# A nanobody against ribonuclease VapC

A proline sits just past the end of a helix on ribonuclease VapC from the Terrabacteria group, beside a patch of leucines and an exposed loop. This surface is the site for a 125-residue nanobody. Every structure and binding outcome here is computed, and none is measured.

Target sequence: MADLLVDTDVFVDHLRGHRSLTVGSDRLFYSTITRAELFAGRATQEDAVRLLLSPFAEVGVDRAIAERAGRLRRELAILLPDALIAATALERQLTLVTRNVGDFAPIPDLAVRQPD

Starting nanobody: QVQLVESGGGSVQAGGSLRLSCAASGSTLSDYIVGWFRQAPGKEREGVAALIVGVEFKYYADSVKGRFTVSLDNAKNTVYLQMNSLKPEDTALYYCAAARAGGAPILHYDEFDYWGQGTQVTVSA

Predicted structure:
């Protein structure tokens, strides 16, 4: 089974009461970029965000991820948060789970799947 | 410490429905992930669905997507598994399990600390 990096939009959809995640025996990860984006939400309940993220493994942005993200942004003109999330998935060999599959489609070698 | 008791198992024809219950005592489930697992004869135990109780985040295995629904009744401290459109391959001993929030991976049985005794589900063709 693939190890999964769950994108911010999946968590945002849930916090608005809408979605579940379909998984197998997969291991579940998120980026510190996603934590930042969730904490930036207008009506953020911080304890709910902490609880929601608690069963997932967190991946920080290290030098390799940051440098790859910079190259992705430069070469493909994608927004920096998306570039950082994609670089995290590529550097850690994770499959990205997102509803925004089109936003990541130009990125070579990135495995992408929808949450349901 | 939490104790878990499953109920609601039984026999049903293919296409039928059952609802399993996982009643918890000893602690409220608000700090727990509750998972449903199943084990068919000769097979390894596999995760079916899970719920992060405090925020009601739900997870489903591909094999049950769209057919099974997990839910919570806070007042009864009970988690349910609604199983619709049952197939013979759903035949198994079904367990509920609990882990403290903060554990991963979410559908892997090794990460769950508290287990019920199981309830049998049999689906005939």
């Amino acid at each position: 089974m693939a190890d999964l990096l769950v994108d911010t939009d999946v968590f945002v959809d849930h916090l608005r009461g809408h979605r579940s995640l379909t998984v197998g025996s997969d291991r579940l990860f998120y980026s510190t970029i996603t934590r930042a984006e969730l904490f930036a939400g207008r009506a953020t309940q911080e304890d709910a965000v902490r609880l929601l993220l608690s069963p997932f493994a967190e991946v920080g942005v290290d030098r390799a991820i940051a440098e790859r993200a910079g190259r992705l942004r430069r070469e493909l003109a994608i927004l920096l948060p998306d570039a950082l999330i994609a670089a995290t998935a590529l550097e850690r060999q994770l499959t990205l789970v997102t509803r925004n599959v089109g936003d990541f489609a130009p990125i070579p070698d990135l495995a992408v799947r929808q949450p349901d | 410490q939490v104790q878990l008791v499953e109920s609601g198992g039984g026999s049903v024809q293919a296409g039928g429905s059952l609802r399993l219950s996982c009643a918890a005592s000893g602690s409220t489930l608000s700090d727990y992930i509750v998972g449903w697992f199943r084990q068919a004869p000769g097979k390894e135990r596999e995760g079916v669905a899970a719920l992060i109780v405090g925020v009601e985040f739900k997870y489903y295995a591909d094999s049950v997507k769209g057919r099974f629904t997990v839910s919570l009744d806070n007042a009864k401290n009970t988690v349910y598994l609604q199983m619709n459109s049952l197939k013979p391959e759903d035949t198994a001993l079904y367990y509920c399990a609990a882990a403290r929030a903060g554990g991963a991976p979410i559908l892997h049985y090794d990460e769950f600390d508290y287990w019920g005794q199981g309830t049998q589900v049999t689906v005939s063709a």

Numbering runs sequentially along each chain, not by an antibody scheme. In the starting model, the binder's CDR2 lies against the target's His14, Leu51 and Leu52 and, with the adjoining framework, follows the target loop from Ser20 to Val23. CDR3 reaches the target's Arg27, Leu28 and that proline, Pro55. All mutations are in the binder, and the starting design serves as the current lead until a candidate beats it.

1. What does G54Y/Y59N/G103S/I106N do? The candidate ranks worse than the current lead, and the model cannot place it reliably. In the lead, the binder's Tyr59 covers the target's Leu21, Val23, Leu28 and Phe56, while binder Ile106 meets target Leu28 and Pro55. Small, polar asparagines probably suit this greasy surface poorly, but both glycine replacements could also contribute.

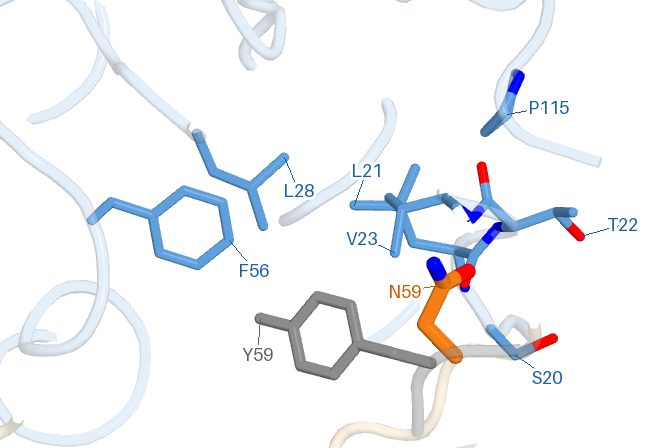
Y59N laid onto the earlier pose near target Leu21, Val23, Leu28 and Phe56, with the old side chain gray, the new one orange and target residues blue. The close-ups each come from a single predicted structure, whose polar contacts are dashed; only those that persist from model to model count as bonds in the text.

2. How does G54A fare alone? It is predicted to bind more weakly. The binder's Gly54, in CDR2, only grazes target Leu51, yet adding a methyl group leaves the docking uncertain. The loop may prefer a backbone shape that glycine adopts most easily.

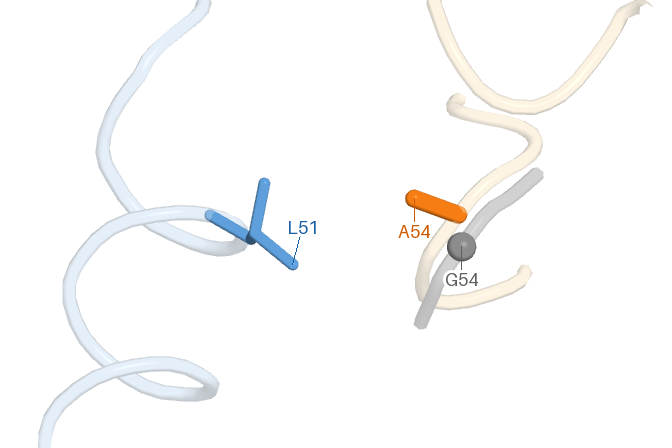
G54A beside target Leu51.

3. Does I106E, in CDR3, help or hurt? It is expected to hurt, and no dependable complex emerges. The original isoleucine rests on the target's Leu28 and Pro55. Neither side chain can pair with a charge, so glutamate would probably give up water and get little in return.

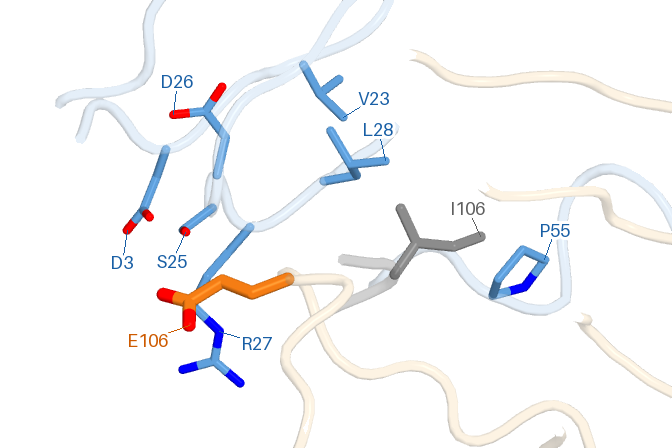
I106E laid onto the earlier pose near target Arg27, Leu28 and Pro55.

4. Where does I33E/F57N/Y59N/P105Y stand? It is inferior by the score, again without a trustworthy placement. In the lead, binder Ile33 touches target Pro55, binder Pro105 touches target Arg27, and binder Phe57 nestles among the target's Phe11, His14, Leu21 and Leu52. Removing the rings of both Phe57 and Tyr59 plausibly costs much nonpolar contact, though no mutation is isolated here.

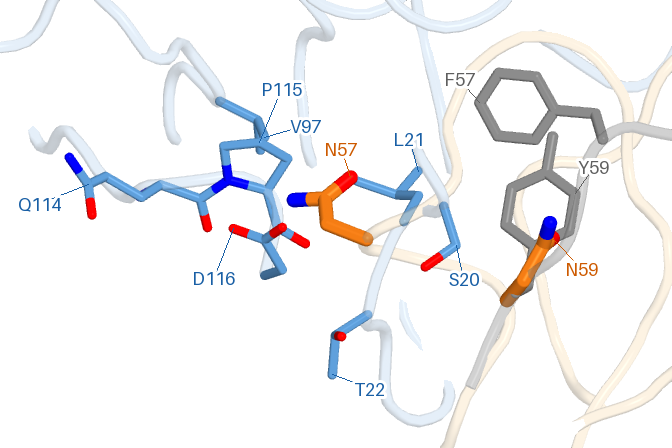
F57N/Y59N laid onto the earlier pose near target Ser20, Leu21 and Thr22.

5. What comes of I52L/A101P/G103P/Y109P? This candidate ranks far better and becomes the current lead, with all four mutations carried forward. Binder Ile52 touched only the target's Pro55, whereas leucine also reaches target Leu51 and Leu52. In CDR3, Pro101 settles against target Ser54 and Pro103 against target Ala57, where their predecessors made only glancing contact with the target. Binder position 109 has no lasting contact before or after, and binder Ile33 leaves target Pro55. Broader nonpolar contact and a stiffer CDR3 are plausible causes, but the credit belongs to the set.

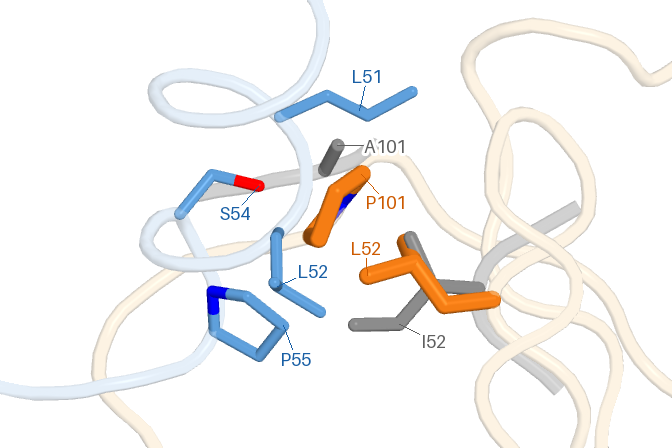
I52L/A101P near target Leu51, Leu52, Ser54 and Pro55.

6. What is the effect of P103F? The candidate is predicted to bind more weakly than the current lead. Phenylalanine keeps proline's contact with target Ala57 and adds target Phe56, so the contacts do not explain the decline. Proline's restraint on the backbone may be worth more than the extra surface.

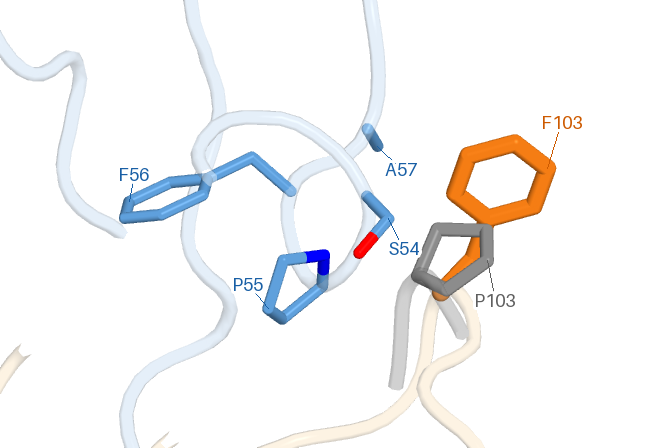
P103F beside target Phe56 and Ala57.

7. How does E56D/F57W/P101N/P103L compare? It is far inferior by the score, and its position on the target is unresolved. Binder Glu56 only brushed target His14, but Phe57 fitted among the target's His14, Leu21 and Leu52, where tryptophan may be too bulky. The prolines facing target Ser54 and Ala57 also go, so the cause cannot be singled out.

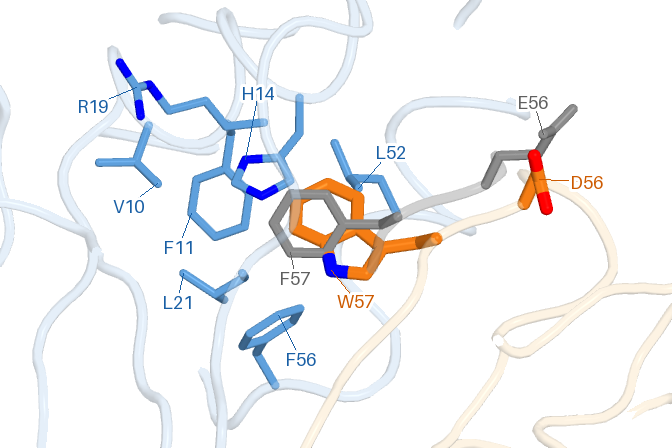
F57W/E56D near target His14, Leu21 and Leu52.

8. And F57Y/P101T/G102L/A104I? These mutations are expected to hurt greatly, and they yield no reliable docking. Tyrosine would bring a hydroxyl into the largely nonpolar recess that binder Phe57 occupies. Meanwhile CDR3 loses a proline and gains bulk at positions 102 and 104, which had only skimmed the area of target Pro55. Either region could be responsible.

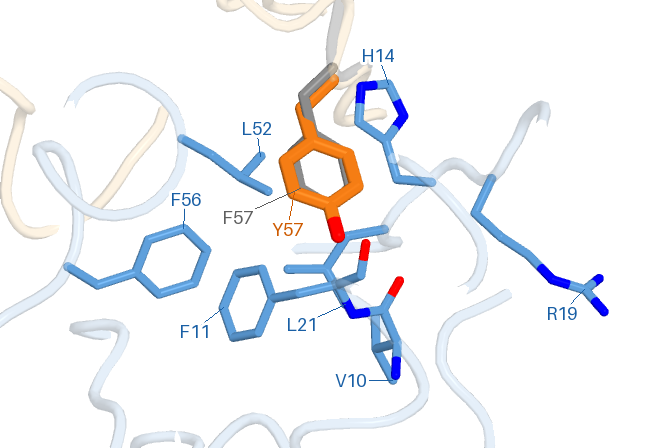
F57Y laid onto the earlier pose near target His14, Leu21 and Leu52.

9. What happens with K58S/A104R/I106Q/E111Y? The candidate ranks worse. Serine at binder position 58 keeps the contact with target Ser20 and the bond to target Leu21, which runs between backbones and needs no lysine. Binder position 104 still just skims target Pro55, and 111 still has no steady partner. Binder Gln106 retains Pro55 and hydrogen-bonds to its backbone, but loses target Leu28. That lost nonpolar contact is a reasonable suspect, though it is not isolated.

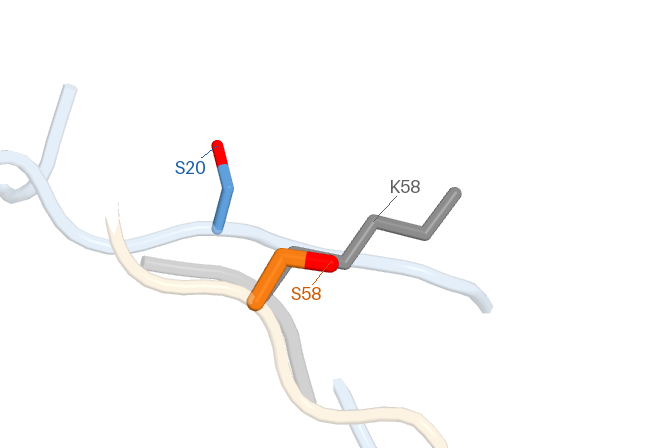
K58S beside target Ser20.

10. What does F57I do by itself? It is predicted to bind far more weakly. Isoleucine keeps the target's His14 and Leu52 but exchanges target Leu21 for Phe56. Nearby, binder Lys58 leaves target Ser20 and shifts its backbone bond from Leu21 to Val23, and binder Leu52 parts from target Leu52. Binder Tyr60 gains target Thr22 and binder Asp62 bonds to target Ser25, without making up the difference. Phenylalanine's particular size and flat shape seem to keep this stretch aligned.

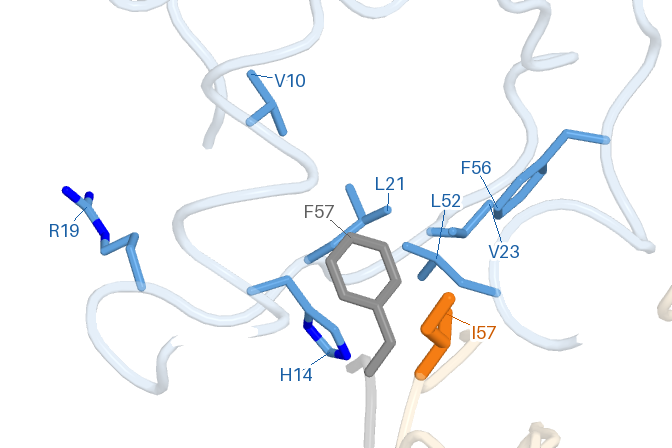
F57I among target His14, Leu21, Leu52 and Phe56.

11. How does Y59R/A104V/P105R/I106L rank? It ranks far worse, and the model finds no convincing arrangement. Arginine at binder position 59 puts a charge where tyrosine covered the target's Leu21, Val23 and Leu28. Arginine at 105 replaces a proline lying against target Arg27 and could repel it. Both look unfavorable, although the milder mutations near target Pro55 cannot be cleared.

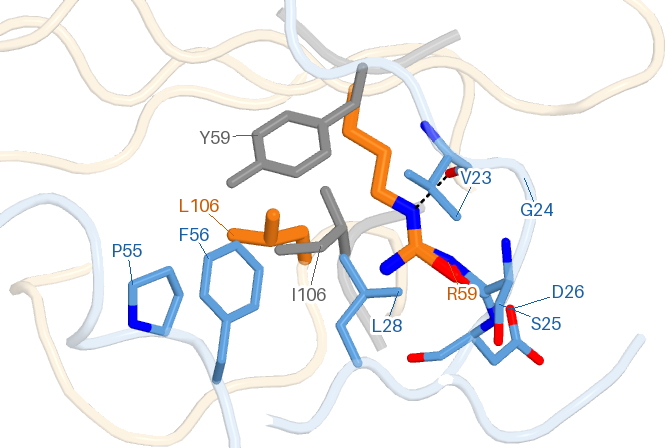
Y59R/I106L laid near target Val23, Leu28, Pro55 and Phe56.

12. What about P103M? It is far inferior by the score. Methionine gives up proline's contact with target Ala57 and merely brushes target Ser54, while binder Tyr59 picks up target Phe56. Together with P103F, this suggests that the compact, rigid ring helps seat CDR3.

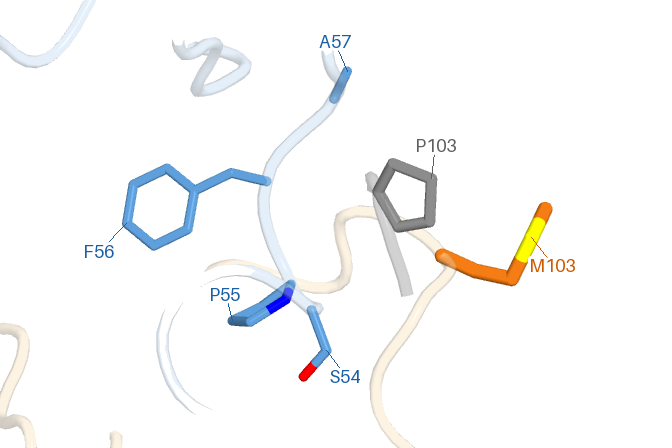
P103M near target Ser54, Pro55, Phe56 and Ala57.

13. Is P101D expected to help or hurt? It is expected to hurt badly, leaving the complex ill-defined. The proline lay against target Ser54 at the end of the helix. Aspartate frees the backbone and brings a charge near target Leu51 and Pro55, and either effect might unsettle the loop.

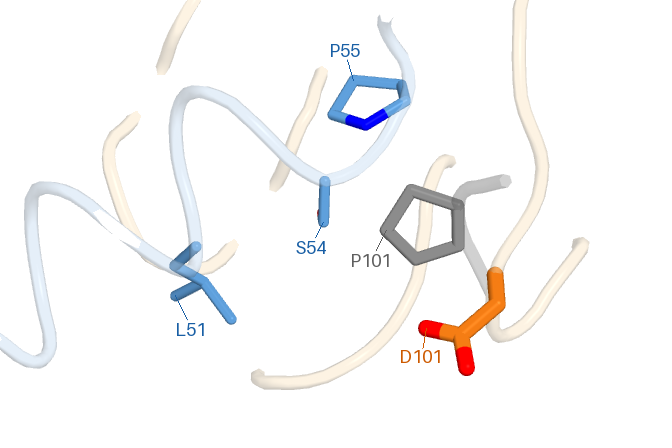
P101D near target Leu51, Ser54 and Pro55.

14. How does G102R perform? It is predicted to bind more tightly, and the candidate becomes the current lead. Like the glycine, arginine only grazes the target's Ser54 and Pro55, so direct contact does not account for the gain. Neighboring binder Pro103 now also reaches target Phe56, which hints at a better-seated CDR3.

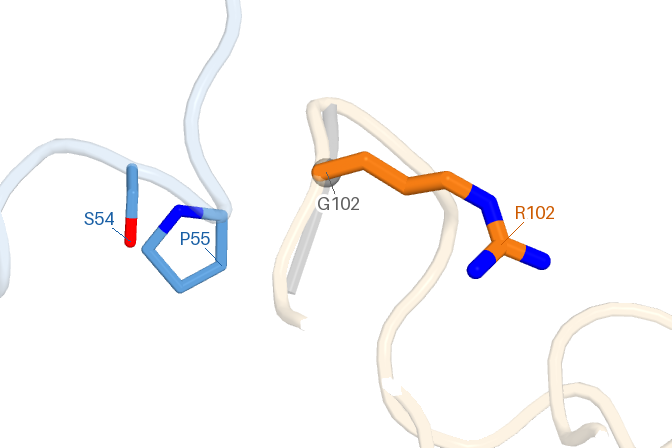
G102R beside target Ser54 and Pro55.

15. What follows from G54I/E56N/F57L/Y59F? The candidate ranks far worse than the current lead. Binder Ile54 now presses against target Leu51, but binder Leu52 and Val55 both lose that residue, and Val55 also loses target Ala48. Binder position 56 still only brushes target His14 and His18, and Phe59 keeps tyrosine's partners while adding target Phe56. Binder Leu57 trades target Leu21 for Phe56, as isoleucine did. Positions 54 and 57 are the likeliest causes, given their earlier single mutations.

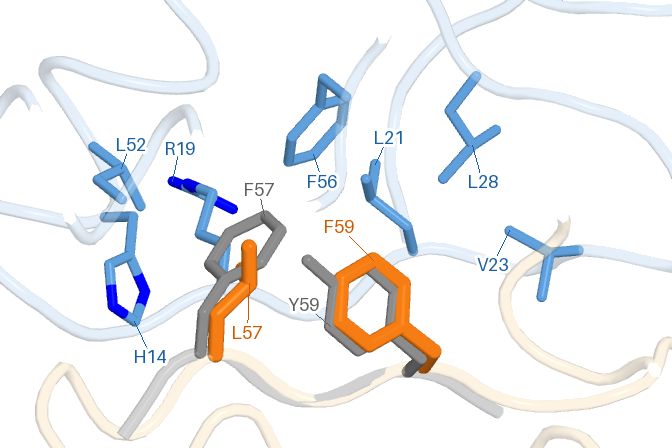
Y59F/F57L near target His14, Leu21, Val23, Leu28, Leu52 and Phe56.

The best design overall is candidate 14, carrying I52L/A101P/G102R/G103P/Y109P. It ranks far better than the start, and its interface is predicted with confidence.

Final nanobody: QVQLVESGGGSVQAGGSLRLSCAASGSTLSDYIVGWFRQAPGKEREGVAALLVGVEFKYYADSVKGRFTVSLDNAKNTVYLQMNSLKPEDTALYYCAAARPRPAPILHPDEFDYWGQGTQVTVSA

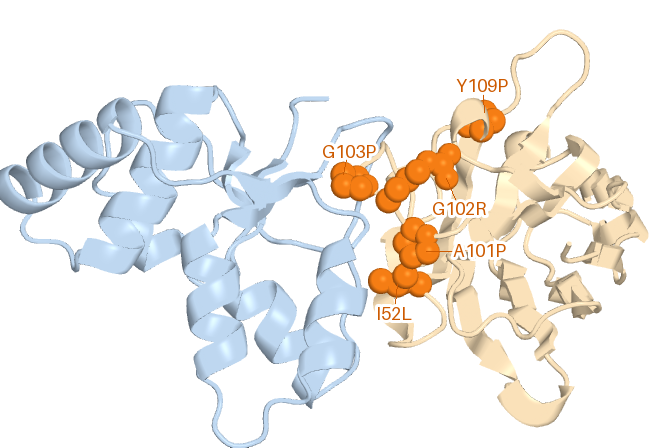
The final complex, with the target pale blue, the binder pale orange and side chains that differ from the start as orange spheres.

Against this target, the predictions favor a mostly nonpolar interface edged by backbone hydrogen bonds. In CDR2, they favor phenylalanine at 57 among the target's His14, Leu21 and Leu52, with glycine at 54. The best design also has binder Leu52 and Val55 against the target helix, an aromatic ring at 59 over target Leu21, Val23 and Leu28, and the backbones of 58 and 60 paired with the target loop, though no single mutation tests these features. In CDR3, the predictions favor prolines at 101 and 103 along target residues Ser54 to Ala57, arginine between them at 102, and a nonpolar isoleucine at 106 against target Leu28 and Pro55. They argue against acidic side chains at binder positions 101 and 106, bulkier replacements for Gly54 or Pro103, and swapping the ring of Phe57 for a branched side chain, even when a mutation brings new contacts.